# Fitting a nanobody to a charged helical surface of a Borrelia protein

This site on a cytosolic protein from Borrelia posed a mixed chemical problem. Its helices displayed lysines, arginines and asparagines right beside exposed hydrophobic side chains, so a binder had to cover nonpolar surface while accommodating groups that are costly to take out of water.

The target sequence, possibly a single domain of the protein: MKILKVVNYIFSLYEANINRMEQNEAIKLLSELEEIIRINIEIIKNSEEYYNQDENAKYISQLRNKRNKIMNSYIKILKEA

The starting nanobody (VHH): QVQLVESGGGLVQAGGSLRLSCAVSGRTYSIKVYGWFRQAPGKEREFVAGISGDGSSTYVADSAKGRFTISRDNAKNSVYLQMDSLKPEDTALYYCAADEDFFIPFISDPDDYDYWGQGTQVTVSS

Predicted complex (target, then binder):
Amino acid sequence: MKILKVVNYIFSLYEANINRMEQNEAIKLLSELEEIIRINIEIIKNSEEYYNQDENAKYISQLRNKRNKIMNSYIKILKEA
Amino acid sequence: QVQLVESGGGLVQAGGSLRLSCAVSGRTYSIKVYGWFRQAPGKEREFVAGISGDGSSTYVADSAKGRFTISRDNAKNSVYLQMDSLKPEDTALYYCAADEDFFIPFISDPDDYDYWGQGTQVTVSS
């Protein structure tokens, strides 16, 4: 499942870099991870609903866009650190 | 829901160029990534190049870097692979792929793509 693969990847990056981070950076990355998880939960909830699949698909697509922007920012910060 | 049709393959001499096209139809607004993969006989599919659904980021495999360029045309719902400086080892069946739930670090894993075209053959002679 891609959601678990994504979470494991992001968490692994955090653990590998935590000892090199300033405290403010670590707090920011943890808050981004929390938001990624929250968005993934919302995606799962909306994927299990059976009514109006076109509107659900648009909403899920928007959620995936938001999550991906956060995840890309997260990875860019870690690569440049 | 999403259909992909490749075209533009053919026979070309080493050093030549080809432009592959992937016509995309169906629910295209939800696509987060497009990829080109290739498969030579007896080998597994390998990643060639990928592009984000909004076209903002591109990735090219090391074997193709500097020679291949991926691009997207929103107006035509098409994805392109410009292949220059072709080599005999580029000979393969080339596939267009797409996915609705994708993340860039996983761009090279064919198991993460749900939609696939039929493939177009590229043959590079020496």

Residues are numbered sequentially along each chain, not by an antibody scheme. All structures and effects on binding came from computer modelling rather than measurement.

In the starting model, the binder's CDR1 lay against target Ala57, Lys58, Ser61 and Asn65, while CDR3 reached from target Lys2, Lys5, Val6 and Tyr9 across to the stretch between Arg64 and Ile75. A script chose the mutations, and each candidate was built on and compared with the best design so far, called the template.

## 1. R27A + F106Y

Binder Arg27, in CDR1, rested on target Ala57, and Phe106, in CDR3, lay against target Lys5, Val6 and Tyr9. With both mutations, predicted binding was weaker, and the template was kept. The model could not place this candidate reliably. A tyrosine hydroxyl may have been awkward against that surface, but its effect could not be separated from the loss of the arginine.

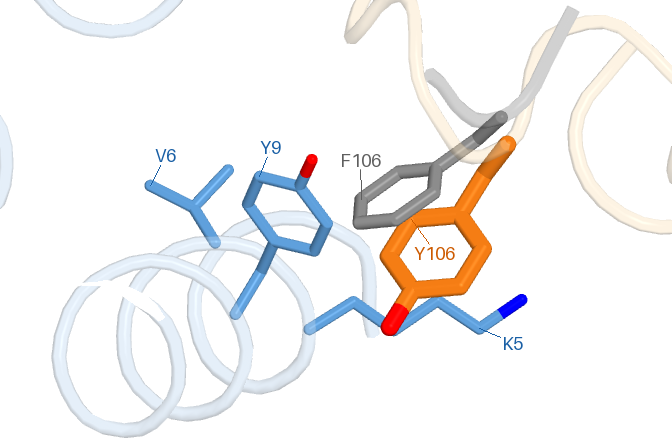
F106Y beside target Lys5, Val6 and Tyr9, with the old side chain gray, the new one orange and target residues blue. These views use one predicted model apiece and draw its polar contacts as dashes; the discussion ignores those that don't recur across predictions.

## 2. P105D

Pro105 of CDR3 sat against target Tyr9 and Ile75. The aspartate ranked far higher, and this candidate became the template. Asp105 stayed against Tyr9, hydrogen-bonded to it and formed a salt bridge with target Lys79. Binder Ile104 took up the contact with Ile75, and binder Arg27 paired with target Asp54. The gain probably came from engaging polar partners that a proline side chain could not satisfy, perhaps helped by a freer backbone.

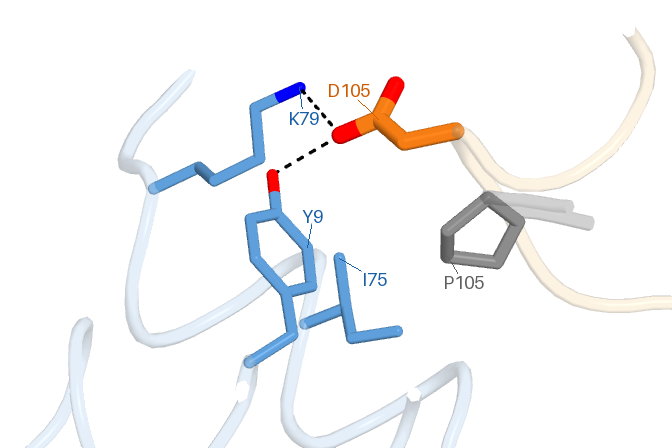
P105D with target Tyr9, Ile75 and Lys79.

## 3. D101N + D109N

In CDR3, Asp101 formed salt bridges with target Arg64 and Arg67 and also engaged Lys2 and Asn68, while binder Asp109 paired with target Lys5. Turning both acids into amides was predicted to be harmful. Asn101 hydrogen-bonded to target Arg67 and Asn68 and touched Met1 and Ile3, but Asn109 only grazed Lys5. Since the side chains hardly changed in size, lost charge was the likely cause, though neither position was isolated.

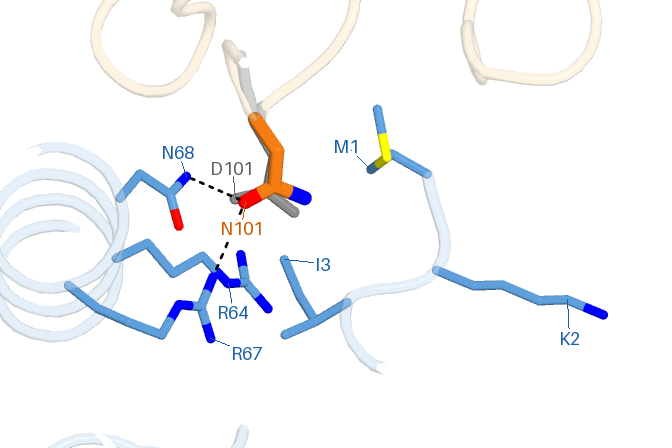
D101N among target Lys2, Arg64, Arg67 and Asn68.

## 4. F106N

The ring of binder Phe106 covered target Lys5, Val6 and Tyr9. With asparagine there, the modelled interaction got much weaker. Asn106 held no lasting contact, and binder Phe103 lost its packing against target Lys2 and Ile3. This patch apparently needed a broad nonpolar face, which a short amide could not supply.

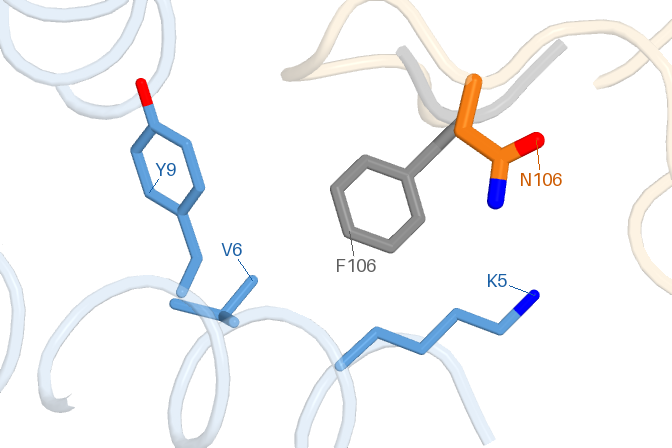
F106N with target Lys5, Val6 and Tyr9.

## 5. D101N + F103Q

Binder Asp101 paired with target Arg64 and Arg67, and nearby Phe103 nestled among target Lys2, Ile3, Val6, Asn68 and Met71. This candidate was far inferior by the score. No dependable binding geometry emerged. Removing a charge and an aromatic ring together plausibly left the middle of CDR3 without an anchor.

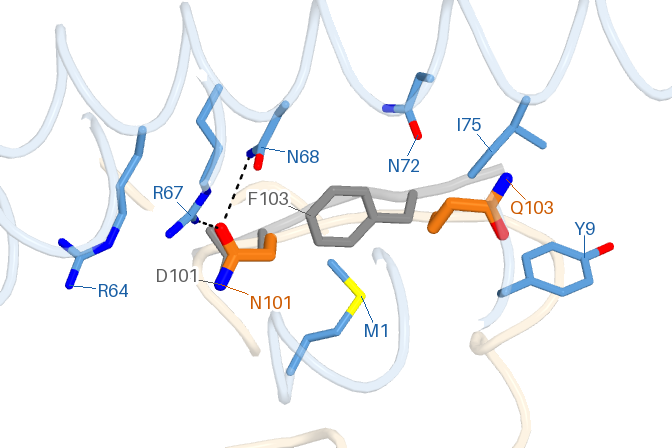
D101N + F103Q with target Arg64, Arg67, Asn68 and Asn72.

## 6. K32N + D112Y

Lys32 of CDR1 leaned on target Asn65, while Asp112 of CDR3 touched target Lys2 and formed a salt bridge with Lys5. The pair ranked far lower. Asn32 hydrogen-bonded to Asn65, and Tyr112 lay along both target lysines, with a backbone hydrogen bond to Lys2. These contacts may not have repaid the lost salt bridge, but either mutation could have been responsible.

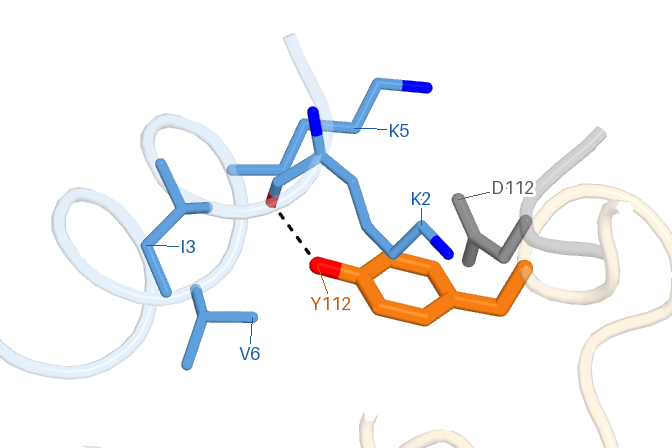
D112Y with target Lys2, Ile3, Lys5 and Val6.

## 7. F102N + D112E

Binder Phe102 made a backbone hydrogen bond with target Asn72, and Asp112 paired with target Lys5. Predicted binding was weaker after these mutations. Glu112 preserved the salt bridge, and the backbone bond from Asn102 went to target Asn68 instead. Elsewhere, binder Arg27 and Glu100 lost their salt bridges to target Asp54 and Arg64, respectively. That suggested a wider shift of the interface even though the charge was conserved.

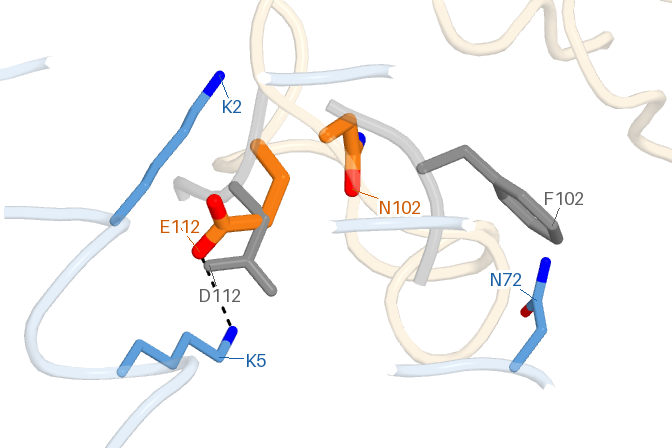
F102N + D112E with target Lys2, Lys5 and Asn72.

## 8. R27H

Binder Arg27 formed a salt bridge with target Asp54. Histidine was predicted to be harmless, ranking about level with the template, which kept its arginine. His27 found no steady partner, so the salt bridge probably contributed little, as is common for ion pairs exposed to water.

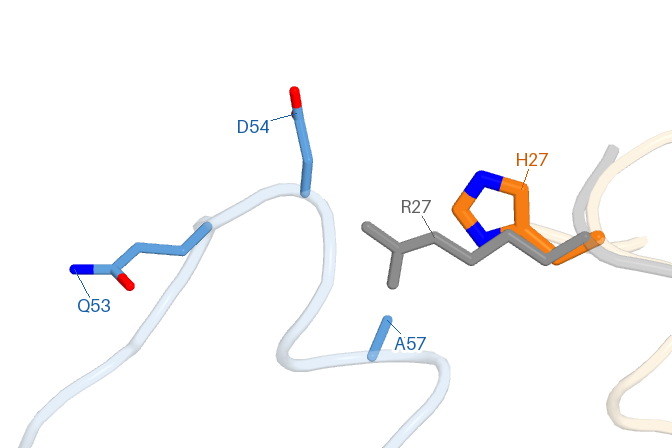
R27H near target Gln53, Asp54 and Ala57.

## 9. S30H + D105L

Ser30 of CDR1 only brushed target Ser61, whereas binder Asp105 engaged target Tyr9 and Lys79. The modelled interaction became much weaker, and the complex had no trustworthy arrangement. Leucine could offer neither the hydrogen bond nor the charge of aspartate, a plausible explanation, although the larger residue at position 30 may have contributed.

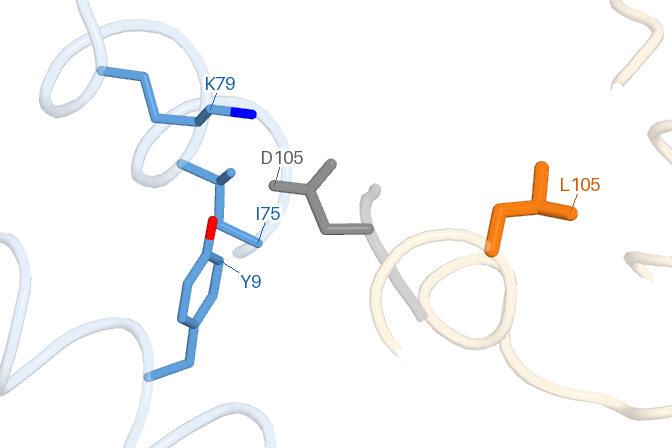
D105L laid onto the earlier design's pose, with target Tyr9, Ile75 and Lys79.

## 10. D101Y

Binder Asp101 bridged target Arg64 and Arg67 and hydrogen-bonded to Asn68. Tyrosine in its place ranked far lower. The model settled on no convincing pose, but this single mutation did isolate the position. A bulky neutral ring was presumably a poor substitute for a compact carboxylate beside the arginines.

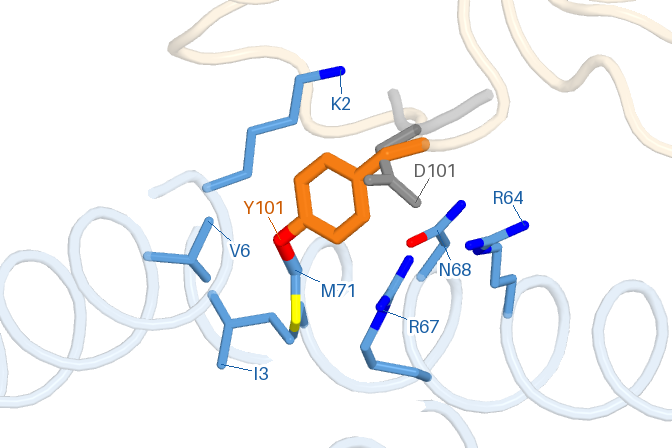
D101Y with target Lys2, Arg64, Arg67 and Asn68.

## 11. S30I + I104P

Binder Ser30 made glancing contact with target Ser61. Ile104, in CDR3, touched target Asn72, Ile75 and Lys76 and made a backbone hydrogen bond with Asn72. The candidate was superior by the score, and both mutations entered the template.

Local contacts did not explain this, since Ile30 only skimmed target Ala57 and Ser61, and Pro104 hardly reached Asn72. Elsewhere, binder Arg27 gained a hydrogen bond to the backbone of target Asn52, Tyr29 gained one to target Asp54, and Asp101 settled against target Asn68. Proline may have stiffened CDR3 in a useful shape, or isoleucine may have adjusted CDR1.

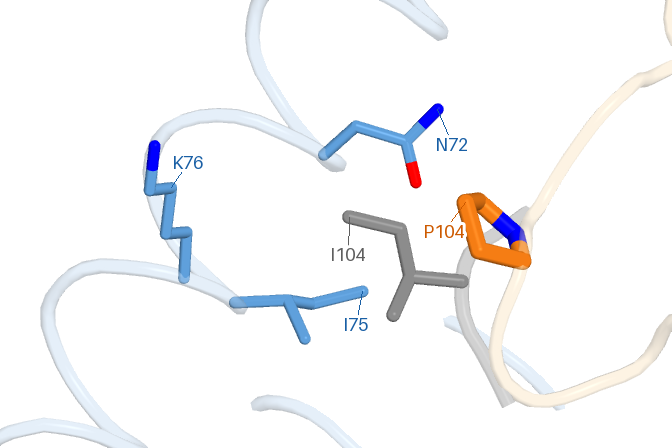
I104P with target Asn72, Ile75 and Lys76.

## 12. F103E + D105T

In the new template, Phe103 lay among target Ile3, Val6, Asn68, Met71 and Asn72, and Asp105 still held target Tyr9 and Lys79. Mutating both was predicted to be very harmful, and the binder could not be docked with confidence. Putting a carboxylate on a partly hydrophobic patch and removing the one beside Lys79 could each have been costly.

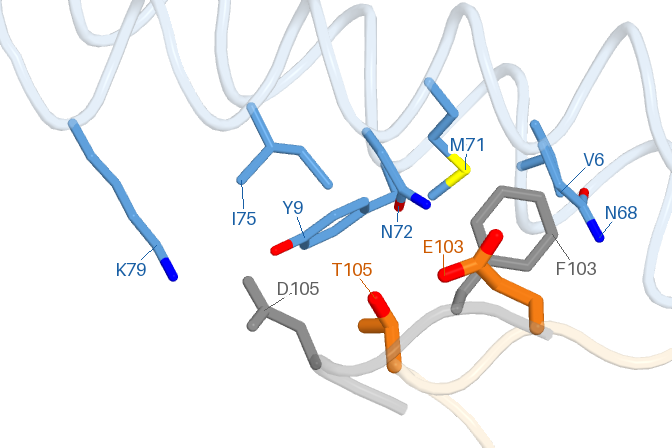
F103E + D105T with target Val6, Tyr9, Met71 and Lys79.

## 13. D109P

Binder Asp109 formed a salt bridge with target Lys5. Predicted binding was much weaker with proline, which scarcely reached the lysine. Binder Asp105 also shifted its packing from target Tyr9 to Ile75. Lost charge was probably only part of the cause: candidate 3 had also neutralized this position and suffered less, albeit on an earlier template, so proline may have distorted the loop as well.

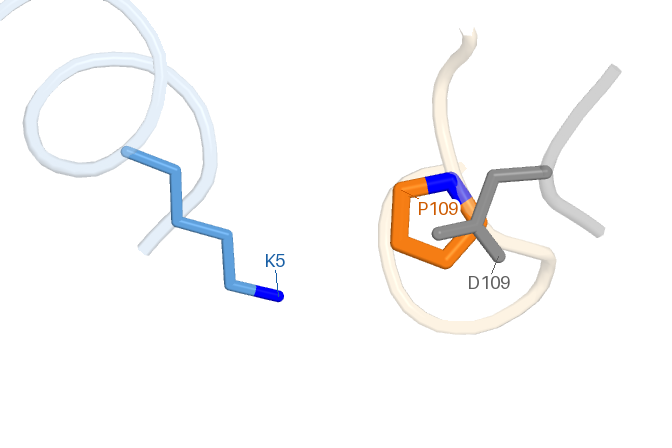
D109P beside target Lys5.

## 14. D101F

Binder Asp101 remained paired with target Arg64 and Arg67 and hydrogen-bonded to Asn68. Phenylalanine was far inferior by the score and left the pose uncertain. Together with the tyrosine result, this suggested that an aromatic ring, with or without a hydroxyl, could not replace the small acid.

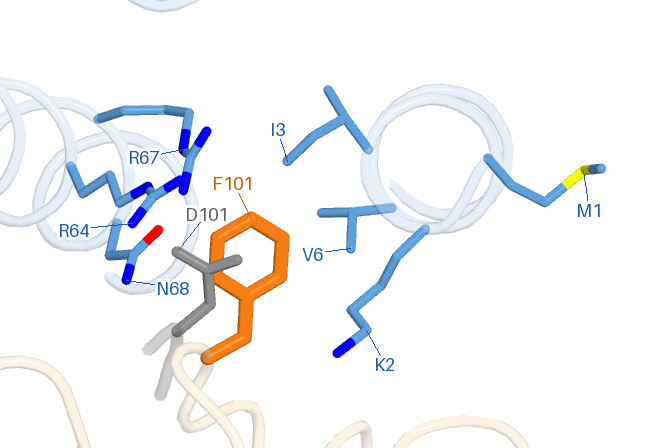
D101F with target Arg64, Arg67 and Asn68.

## 15. F102I + F103I

Binder Phe102 made a backbone hydrogen bond with target Asn72, while Phe103 covered the patch around target Val6 and Met71. The double isoleucine candidate ranked far lower, with no reliable complex to inspect. Hydrophobicity alone seemed insufficient at this pair of positions. Isoleucine branches close to the backbone and lacks a flat face, so either loop shape or packing could have suffered.

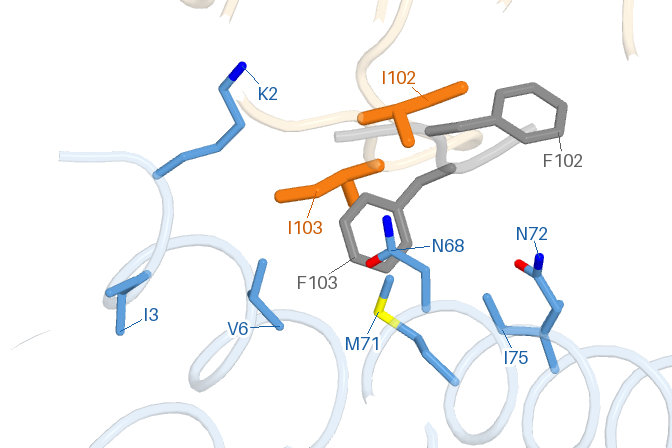
F102I + F103I with target Ile3, Val6, Asn68, Met71 and Asn72.

## 16. Y29N

Tyr29 of CDR1 rested on target Ala57 and Lys58 and hydrogen-bonded to both the backbone and side chain of Asp54. The modelled interaction got weaker with asparagine. Asn29 made no persistent contact, and binder Arg27 and Lys32 lost hydrogen bonds to target Asn52 and Ser61, respectively. The tyrosine's reach and ring probably helped seat the whole of CDR1.

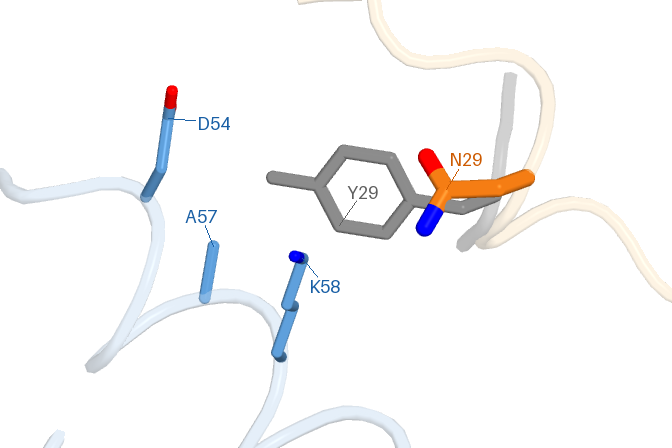
Y29N with target Asp54, Ala57 and Lys58.

## 17. F103W

Binder Phe103 contacted target Ile3, Val6, Asn68, Met71 and Asn72. Tryptophan ranked lower. It touched the same residues, so those contacts did not explain the drop. Binder Glu100 and Asp112 lost packing against target Arg64 and Lys5, respectively, hinting that the larger ring nudged the rest of the loop.

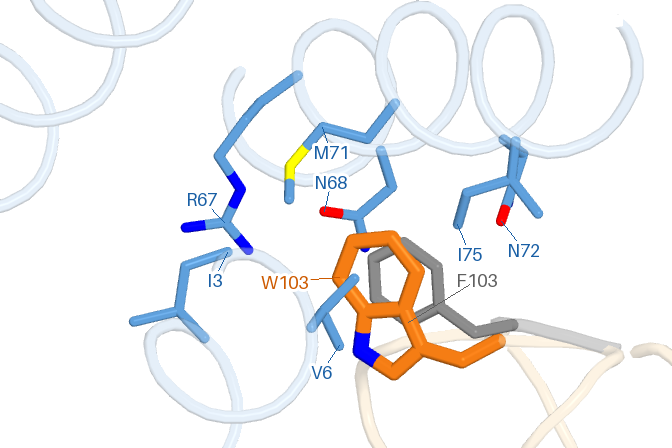
F103W among target Ile3, Val6, Asn68, Met71 and Asn72.

## 18. F103M

The same binder phenylalanine, seated against target Ile3, Val6 and Met71, was next exchanged for methionine. This was predicted to be harmful. Met103 kept most of the ring's partners but touched target Met1 instead of Ile3. A flexible chain probably filled the space less snugly than a rigid ring and cost more to hold in place.

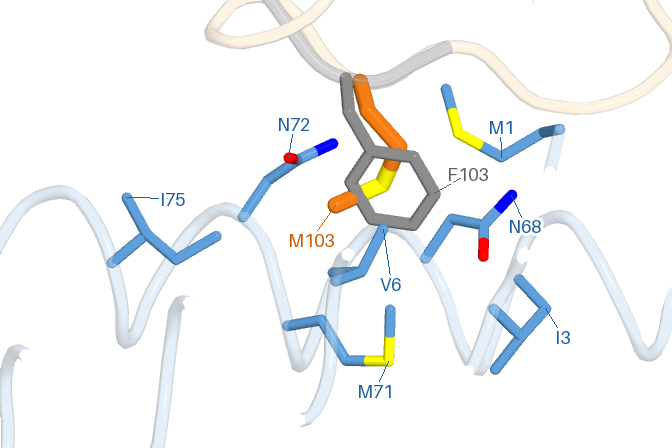
F103M with target Met1, Ile3, Val6 and Met71.

## 19. F103N

Binder Phe103 spanned both the nonpolar target residues Ile3, Val6 and Met71 and the polar Asn68 and Asn72. With asparagine, predicted binding was far weaker. Asn103 hydrogen-bonded to Asn72 but lost the ring's packing. Tryptophan and methionine had cost less, suggesting that nonpolar coverage mattered most here, with shape refining the fit.

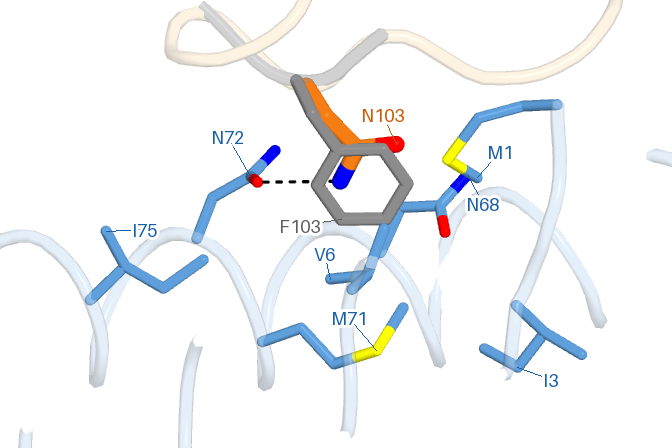
F103N with target Val6, Asn68, Met71 and Asn72.

## The final design and what the target favored

The best design was candidate 11, which carried S30I + I104P + P105D. It ranked far higher than the start, and its interface was predicted with confidence.

Its sequence: QVQLVESGGGLVQAGGSLRLSCAVSGRTYIIKVYGWFRQAPGKEREFVAGISGDGSSTYVADSAKGRFTISRDNAKNSVYLQMDSLKPEDTALYYCAADEDFFPDFISDPDDYDYWGQGTQVTVSS

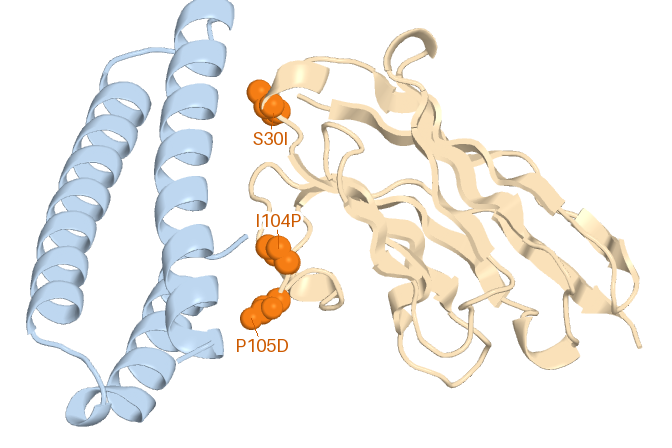
The final complex, with the target pale blue, the binder pale orange and side chains that differ from the start as orange spheres.

The predictions favored a CDR3 with aromatic anchors flanked by well-placed acids. Phenylalanine was the best residue tried at binder position 103, over target Ile3, Val6 and Met71, and at 106, against target Lys5, Val6 and Tyr9. Aspartate was favored at 101 for target Arg64 and Arg67, at 105 for target Tyr9 and Lys79, and at 109 for target Lys5. Binder Asp112 also paired with Lys5, but was never mutated alone.

In CDR1, the model preferred tyrosine to asparagine at 29, whereas Arg27 could give way to histidine. Binder Ile30 and Pro104 were predicted to help as a pair, possibly through loop shape. The predictions argued against neutralizing the acids, putting aromatic rings at 101 or proline at 109, and trading the phenylalanine anchors for small polar side chains, even where a new hydrogen bond formed.